# Shaping a minibinder against a DUF1934 protein

The starting design is a 90-residue minibinder set against the strands and nearby loops of a DUF1934 domain-containing protein from Eubacteriales. All structures and effects here come from a structure prediction model, with nothing measured in the lab.

Target sequence: MKEYQVSGELMKGFIGNIAYEVVLPVDMDQITVEVSFEKRIMEEITQEDREACIKAYRKNVGTNPEENEIIRMINGEKTEINVSVFHNEAYLGCAHRDEMTKKIVISPEKASKGFRTWKFHGGVLKVVLHVYQVLNQNTPYQVVIKREEKL

Starting design: MEELAKKIEKYLAKALGTIPLPNGEKIKVLDASVDGNTITLSMEVKVTDHEIAIRASELTKDALDEKFGIDKNQFGFYSDDEGKLIVKID

This is the structural model for those sequences.
């Protein structure tokens, strides 16, 4: 079993895609992808956060929000990371689940919800993280890809 | 379940067929089938890279949620052996 691991931190306000490509030199029996992150909910409300909230409220509602409305809006926001998996340009699926740790298993016999079963020949495995709004500075995340060779 | 599958097929064909993807292509909803409690739709979309596949799945997710209240945890997206985008709703 070969393991590829990446750890990092996301900057507050980041929205975008991060792609990881891993070579599969031989046929694989199973691929496991685990993506996790921390600090899903805003831990510290800054003046900039409050001003952004007030601006959005004015735009959508037309009046100034009360303090309780500001707090409610901020507490309703969540960081989310969704995960897509590709092999040799084939789209194997996406994990849209509301989980801070997403574990994806793909093999010829079984696949996690949101993914198809697949037989992995040699080629390129691509894992794409779809990051929706990072609420906290230096938000930690980790990607672990386990490749199980066919016996 | 057949009646729901037909409603979803018709709605998605209308809702997604006018929205261009980043490569300028539009999603063509082909058909829907039912197997037990599972609805499967196939879509013809020219997937030239992963961003196209992802955008197509996001548009489909939003349409299913908005019109039918189908939660993102109830379906998956993937390509079949012919390269079509498959939406599988459980």
């Amino acid at each position: 079993m070969k393991e590829y691991q990446v750890s990092g931190e996301l900057m507050k306000g980041f929205i975008g895609n991060i792609a990881y490509e891993v070579v599969l030199p031989v046929d694989m029996d199973q691929i496991t992808v685990e993506v996790s992150f921390e600090k899903r909910i805003m831990e510290e409300i800054t003046q900039e956060d409050r001003e952004a909230c007030i601006k959005a409220y004015r735009k959508n509602v037309g009046t100034n929000p009360e303090e309780n409305e500001i707090i409610r809006m901020i507490n309703g926001e969540k960081t989310e990371i969704n995960v897509s998996v590709f092999h040799n340009e084939a789209y194997l699926g996406c994990a849209h689940r509301d989980e801070m740790t997403k574990k994806i298993v793909i093999s010829p016999e079984k696949a996690s919800k949101g993914f198809r079963t697949w037989k992995f020949h040699g080629g390129v495995l691509k894992v794409v993280l779809h990051v929706y709004q990072v609420l906290n500075q230096n938000t930690p995340y980790q990607v672990v890809i386990k490749r199980e060779e066919k016996l | 379940m057949e009646e729901l599958a037909k409603k979803i097929e018709k709605y998605l064909a209308k809702a997604l067929g006018t929205i261009p993807l980043p490569n300028g292509e539009k999603i063509k909803v082909l058909d829907a089938s039912v197997d037990g409690n599972t609805i499967t739709l196939s879509m013809e979309v020219k997937v030239t890279d992963h961003e196209i596949a992802i955008r197509a799945s996001e548009l489909t997710k939003d349409a299913l949620d908005e019109k039918f209240g189908i939660d993102k945890n109830q379906f998956g997206f993937y390509s079949d052996d012919e390269g079509k985008l498959i939406v599988k709703i459980d």

Target residues are always labelled as such; all others belong to the binder. On helix 2, H50 and A53 rest against target F86, I54 against target H130, and K61 against target H96. In the following loop, K72 forms a salt bridge with target D98. Strand 3 runs beside a target strand: F77 meets target Y91, Y78 lies against target L92 and R116, and S79 pairs backbone to backbone with target Y91.

Each step mutates the current lead, initially this design, and only improvements are carried forward.

## Step 1: S79Y

S79Y is predicted to diminish binding. Serine nestles against target Y91 and hydrogen-bonds to its backbone, whereas the tyrosine variant cannot be placed reliably. A large ring may not fit where the chains run so close.

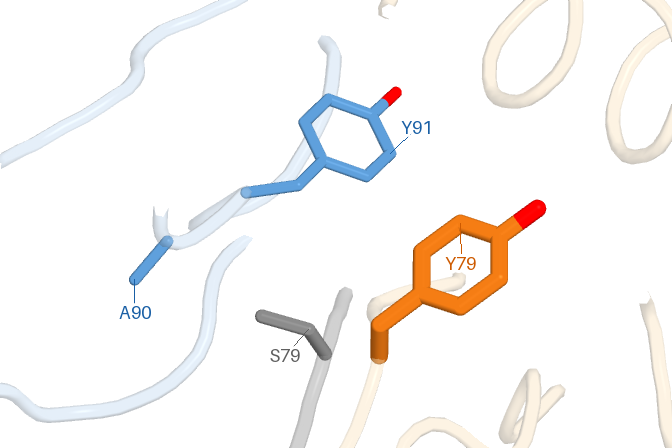
S79Y beside target A90 and Y91, with the old side chain gray, the new one orange and target residues blue. Each close-up shows one of several predicted models, with close polar atoms joined by dashes; a bond that most other predictions lack is treated as absent in the text.

## Step 2: K72L/F77N

With K72L/F77N, the modelled interaction gets weaker. Leucine lacks the charge that pairs with target D98, and asparagine lacks the ring that meets target Y91. Either loss could matter, but the mutations come together and the resulting pose is uncertain.

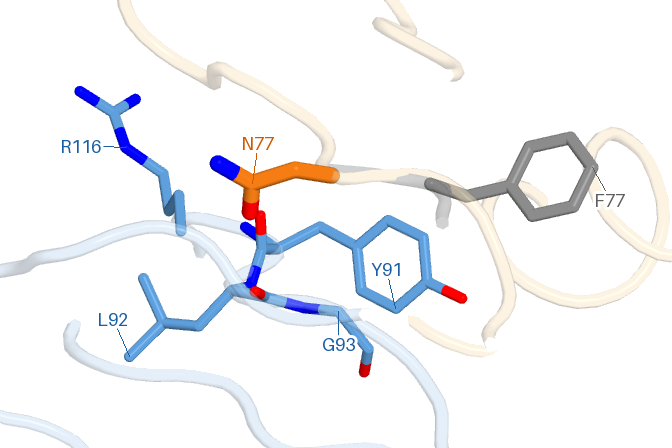
F77N overlaid on the earlier design's pose, near target Y91, L92, G93 and R116.

## Step 3: S79F

S79F weakens the modelled interaction. Again, no dependable arrangement replaces serine's close fit with target Y91. Phenylalanine is tyrosine without the hydroxyl, so their shared bulk is the likelier problem.

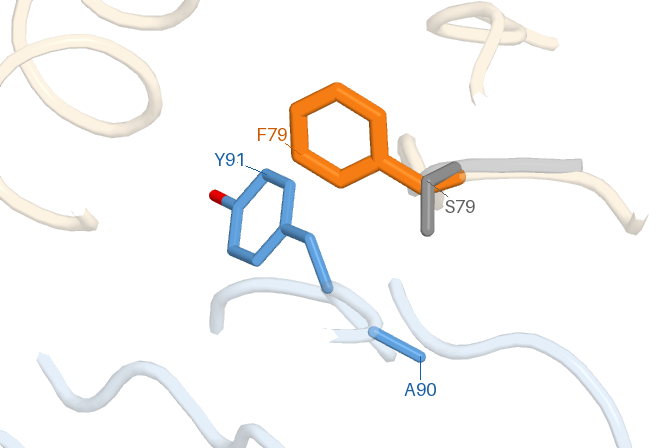
S79F overlaid on the earlier design's pose, beside target A90 and Y91.

## Step 4: F75M

F75M is predicted to boost binding greatly, and the variant becomes the current lead. Both side chains only graze target G114 from strand 3, so local contacts do not explain the gain. Elsewhere, V47 now meets target Y91, T48 meets target E89, and E58 hydrogen-bonds to target Y132. Flexible methionine may let the binder settle differently than a rigid ring allows.

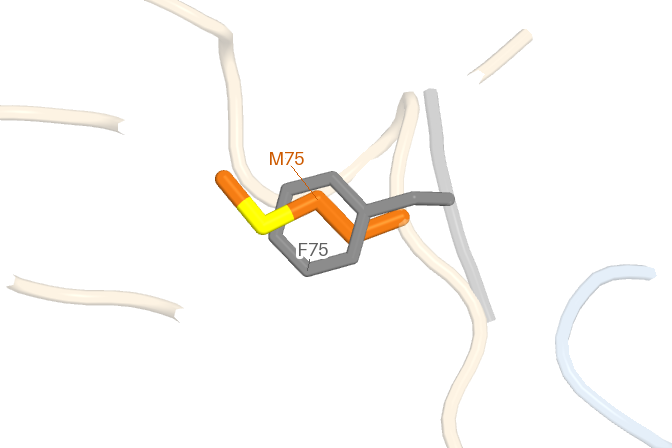
F75M, with no target residue near enough to be drawn.

## Step 5: H50D

H50D leaves predicted binding about the same, so histidine stays. In the current lead it touches target F86 and V128. Aspartate keeps the former and trades the latter for contact and a salt bridge with target K126, plausibly an even exchange.

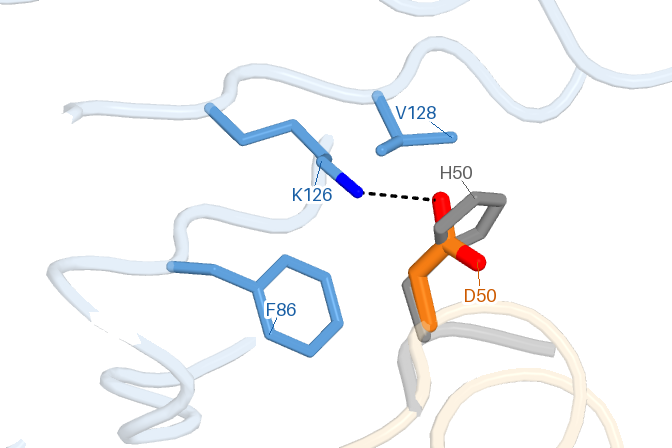
H50D with target F86, K126 and V128.

## Step 6: E58K

The modelled interaction is essentially unchanged by E58K, which is not kept. This helix position loses its hydrogen bond to target Y132 and finds no lasting partner, while K72 gains a backbone hydrogen bond to target H96 and N73 meets target R97. Either the lost bond contributes little or these gains offset it.

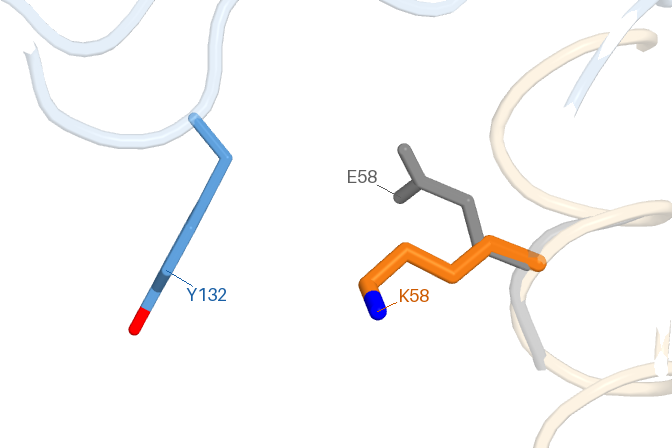
E58K near target Y132.

## Step 7: Y78L

Y78L sharply diminishes predicted binding. Tyrosine spans target L92 and R116, but leucine reaches only the arginine. The links from E58 to target Y132 and from K72 to target D98 also disappear, suggesting that the broad aromatic ring helps seat more than its own strand.

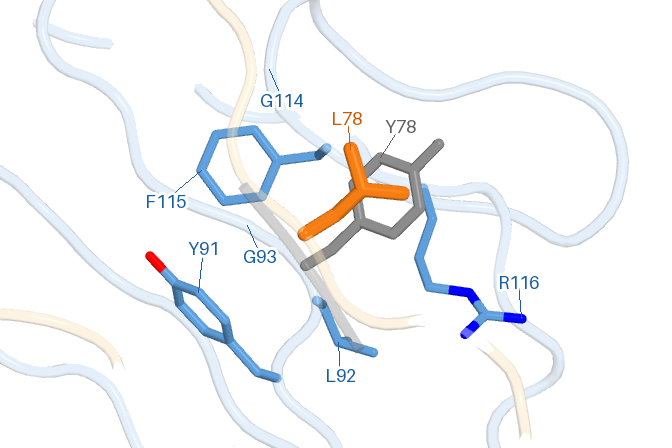
Y78L among target Y91, L92, G93, G114, F115 and R116.

## Step 8: N73T

With N73T the modelled interaction gets stronger, and the mutation joins F75M in the current lead. This loop residue keeps its backbone hydrogen bond to target K113. Elsewhere, H50 gains a hydrogen bond to the backbone of target N88 and I54 reaches target F86, while V47, H50 and A53 lose some packing. These mixed shifts offer no clear explanation.

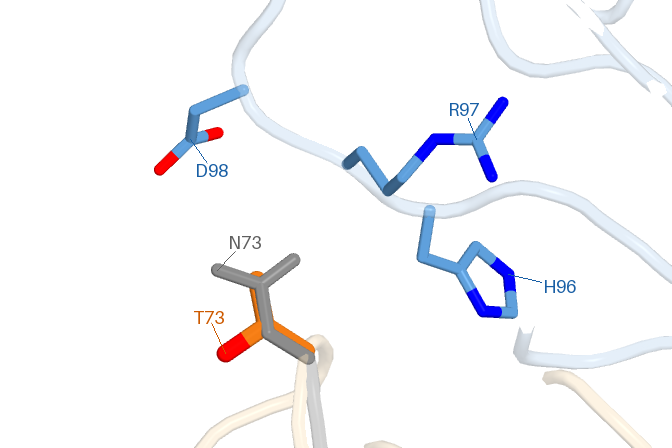
N73T near target H96, R97 and D98.

## Step 9: K61I

K61I makes the modelled interaction much weaker. Isoleucine still touches target H96, but contacts rearrange further along helix 2: H50 exchanges target N88 for target N17 and V128, and I54 leaves target F86. Lysine's charge or reach may matter in a way its direct contact does not reveal.

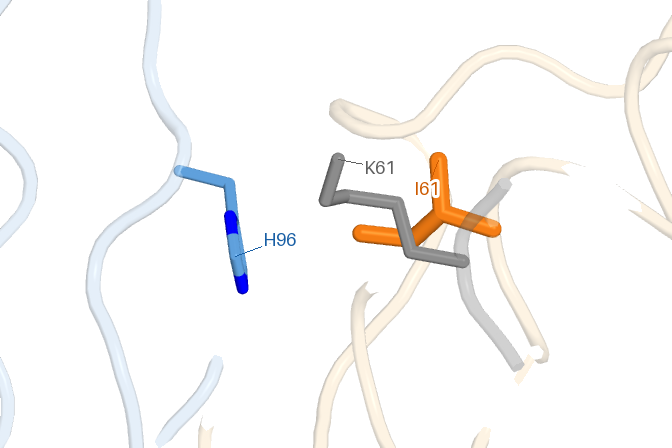
K61I beside target H96.

## Step 10: F77M/D80Y

Predicted binding is greatly diminished by F77M/D80Y. Beforehand, F77 lies against target Y91 and H96, while D80 only brushes target R116; afterwards, the binder has no trustworthy placement. Both variants that replace F77 fare poorly, hinting that its ring is useful, but each carries a second mutation.

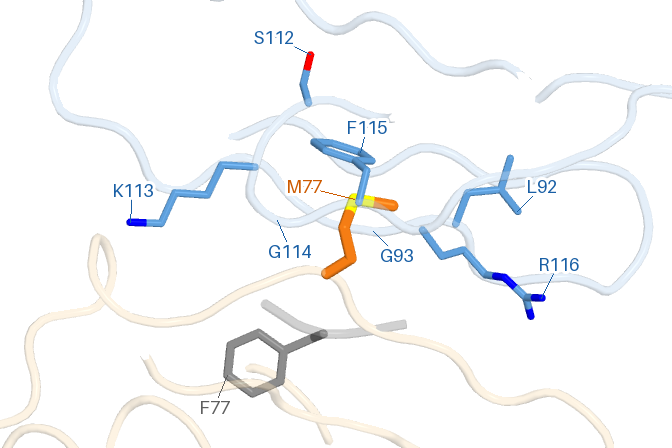
F77M overlaid on the earlier design's pose, near target L92, G93 and S112 through R116.

## Step 11: A53S/K72R

A53S/K72R is predicted to diminish binding markedly. Serine keeps alanine's contact with target Y91 and adds target F86. Arginine stays against target H96 but forms its salt bridge with target E80 instead of target D98. S57 also loses a hydrogen bond to target Y91, and Y78 leaves target F115. The redirected charge or a polar group among aromatic rings could be responsible; the pair does not separate them.

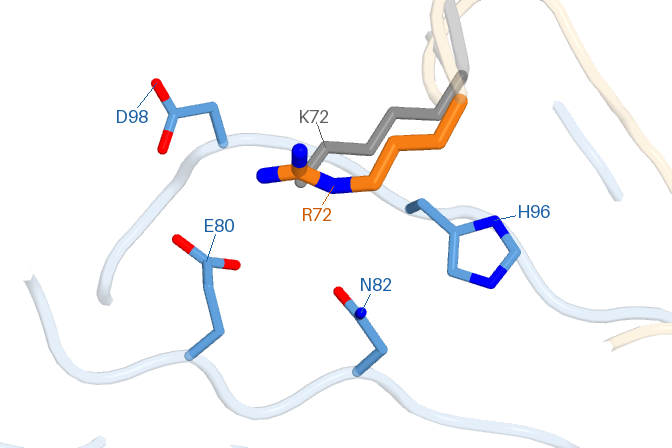
K72R with target E80, N82, H96 and D98.

## Step 12: T73Q

T73Q makes no appreciable difference to predicted binding, and threonine remains. Glutamine adds contact with target R97 and preserves the hydrogen bond to target K113. That bond uses the binder's backbone, which may explain why quite different side chains can support it.

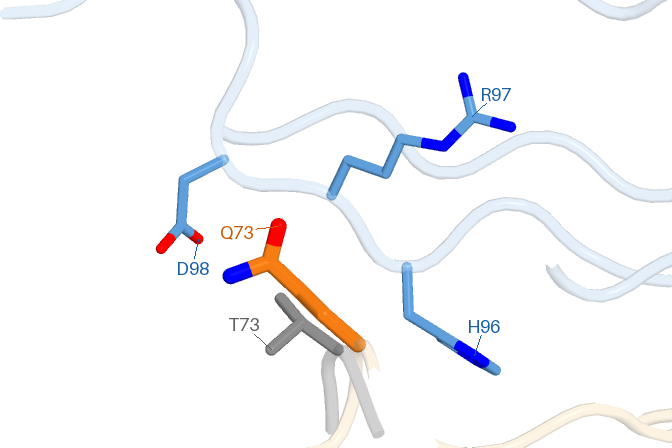
T73Q near target H96, R97 and D98.

## Step 13: S79Q

The modelled interaction becomes far weaker with S79Q. Glutamine retains serine's contacts with target Y91 and R116, yet T48 leaves target E89, H50 loses target N88, and K72 loses its salt bridge to target D98. As with the aromatic replacements, size is a plausible cause: making room here may displace the binder elsewhere.

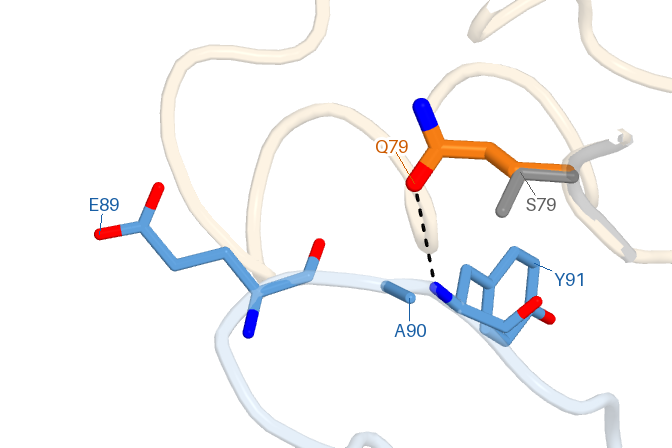
S79Q beside target E89, A90 and Y91.

## Step 14: I54T

I54T diminishes predicted binding by a wide margin. Isoleucine lies against target F86 and H130; threonine gives up the phenylalanine and adds a hydrogen bond to the histidine. On this ring-lined patch, a new polar bond apparently cannot repay the loss of nonpolar surface.

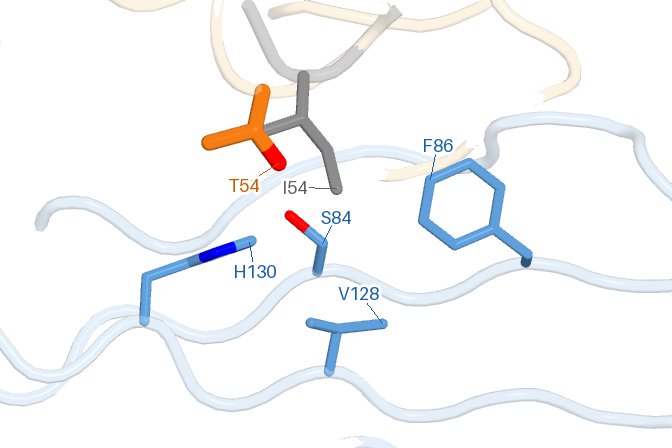
I54T among target S84, F86, V128 and H130.

## Step 15: K72I

K72I leaves the modelled interaction much weaker. Contact with target H96 survives, but an uncharged side chain cannot form the salt bridge to target D98. Together with the leucine and arginine variants, this single mutation suggests that the loop needs a positive charge positioned to reach that aspartate.

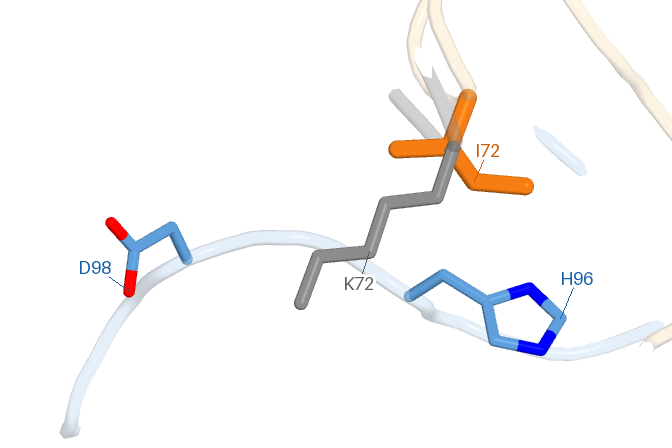
K72I with target H96 and D98.

## Step 16: D65E/G76D

D65E/G76D is predicted to boost binding, and both mutations enter the current lead. Position 65 on helix 2 has no persistent target contact before or after. On strand 3, glycine only skims target G114, whereas aspartate rests against it and forms a salt bridge with target K113. Among other shifts, E51 gains a hydrogen bond to target N17. The new charge pair is an appealing explanation, although neither mutation is tested alone.

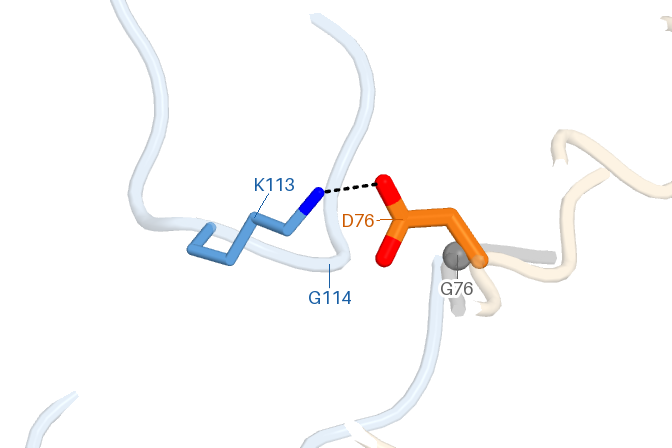
G76D beside target K113 and G114.

## Step 17: K61E

With K61E, predicted binding diminishes steeply. Lysine makes only glancing contact with target N82 and H96, and glutamate with the histidine alone. Along the helix, E51 loses its bond to target N17, I54 leaves target S84, and E58 leaves target H130. Since isoleucine also fares badly here, the positive charge may help position helix 2.

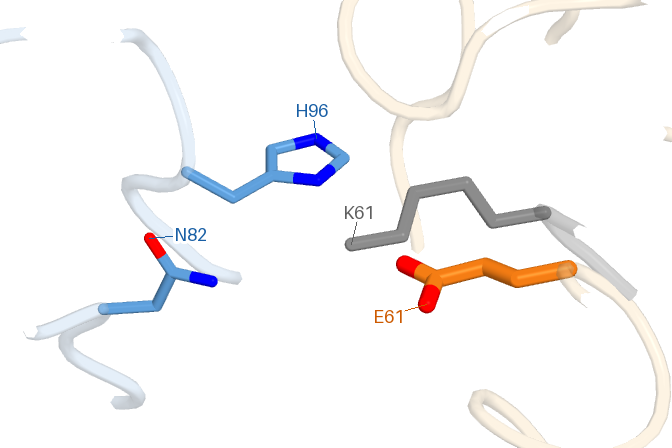
K61E near target N82 and H96.

## The resulting design

The best design overall carries D65E/N73T/F75M/G76D. Its interface is confidently modelled, and its predicted binding is far stronger than that of the start.

Final sequence: MEELAKKIEKYLAKALGTIPLPNGEKIKVLDASVDGNTITLSMEVKVTDHEIAIRASELTKDALEEKFGIDKTQMDFYSDDEGKLIVKID

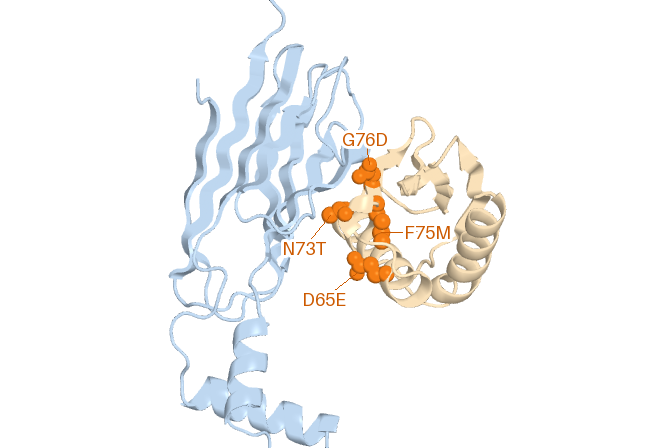
The whole final complex, with the target pale blue, the binder pale orange and side chains that differ from the start as orange spheres.

## What this target wants from a binder

The predictions favor a strand laid closely against target Y91 and L92, with a small serine at binder position 79 and a broad aromatic ring at 78. Methionine is strongly preferred to phenylalanine at 75, despite little direct side-chain contact. Phenylalanine at 77 and aspartate at 76, facing target K113, also look useful, though the evidence comes from paired mutations, with D76 accompanied by E65.

Beyond the strand, they favor a nonpolar side chain at 54 beside target H130, lysine at 61 near target H96, and lysine at 72 reaching target D98. Threonine or glutamine suits 73, while 50 tolerates aspartate and 58 tolerates lysine.

The changes to avoid, by these predictions, are added bulk at 79, loss of the ring at 78, a smaller polar residue at 54, and replacement of lysine at 61 or 72.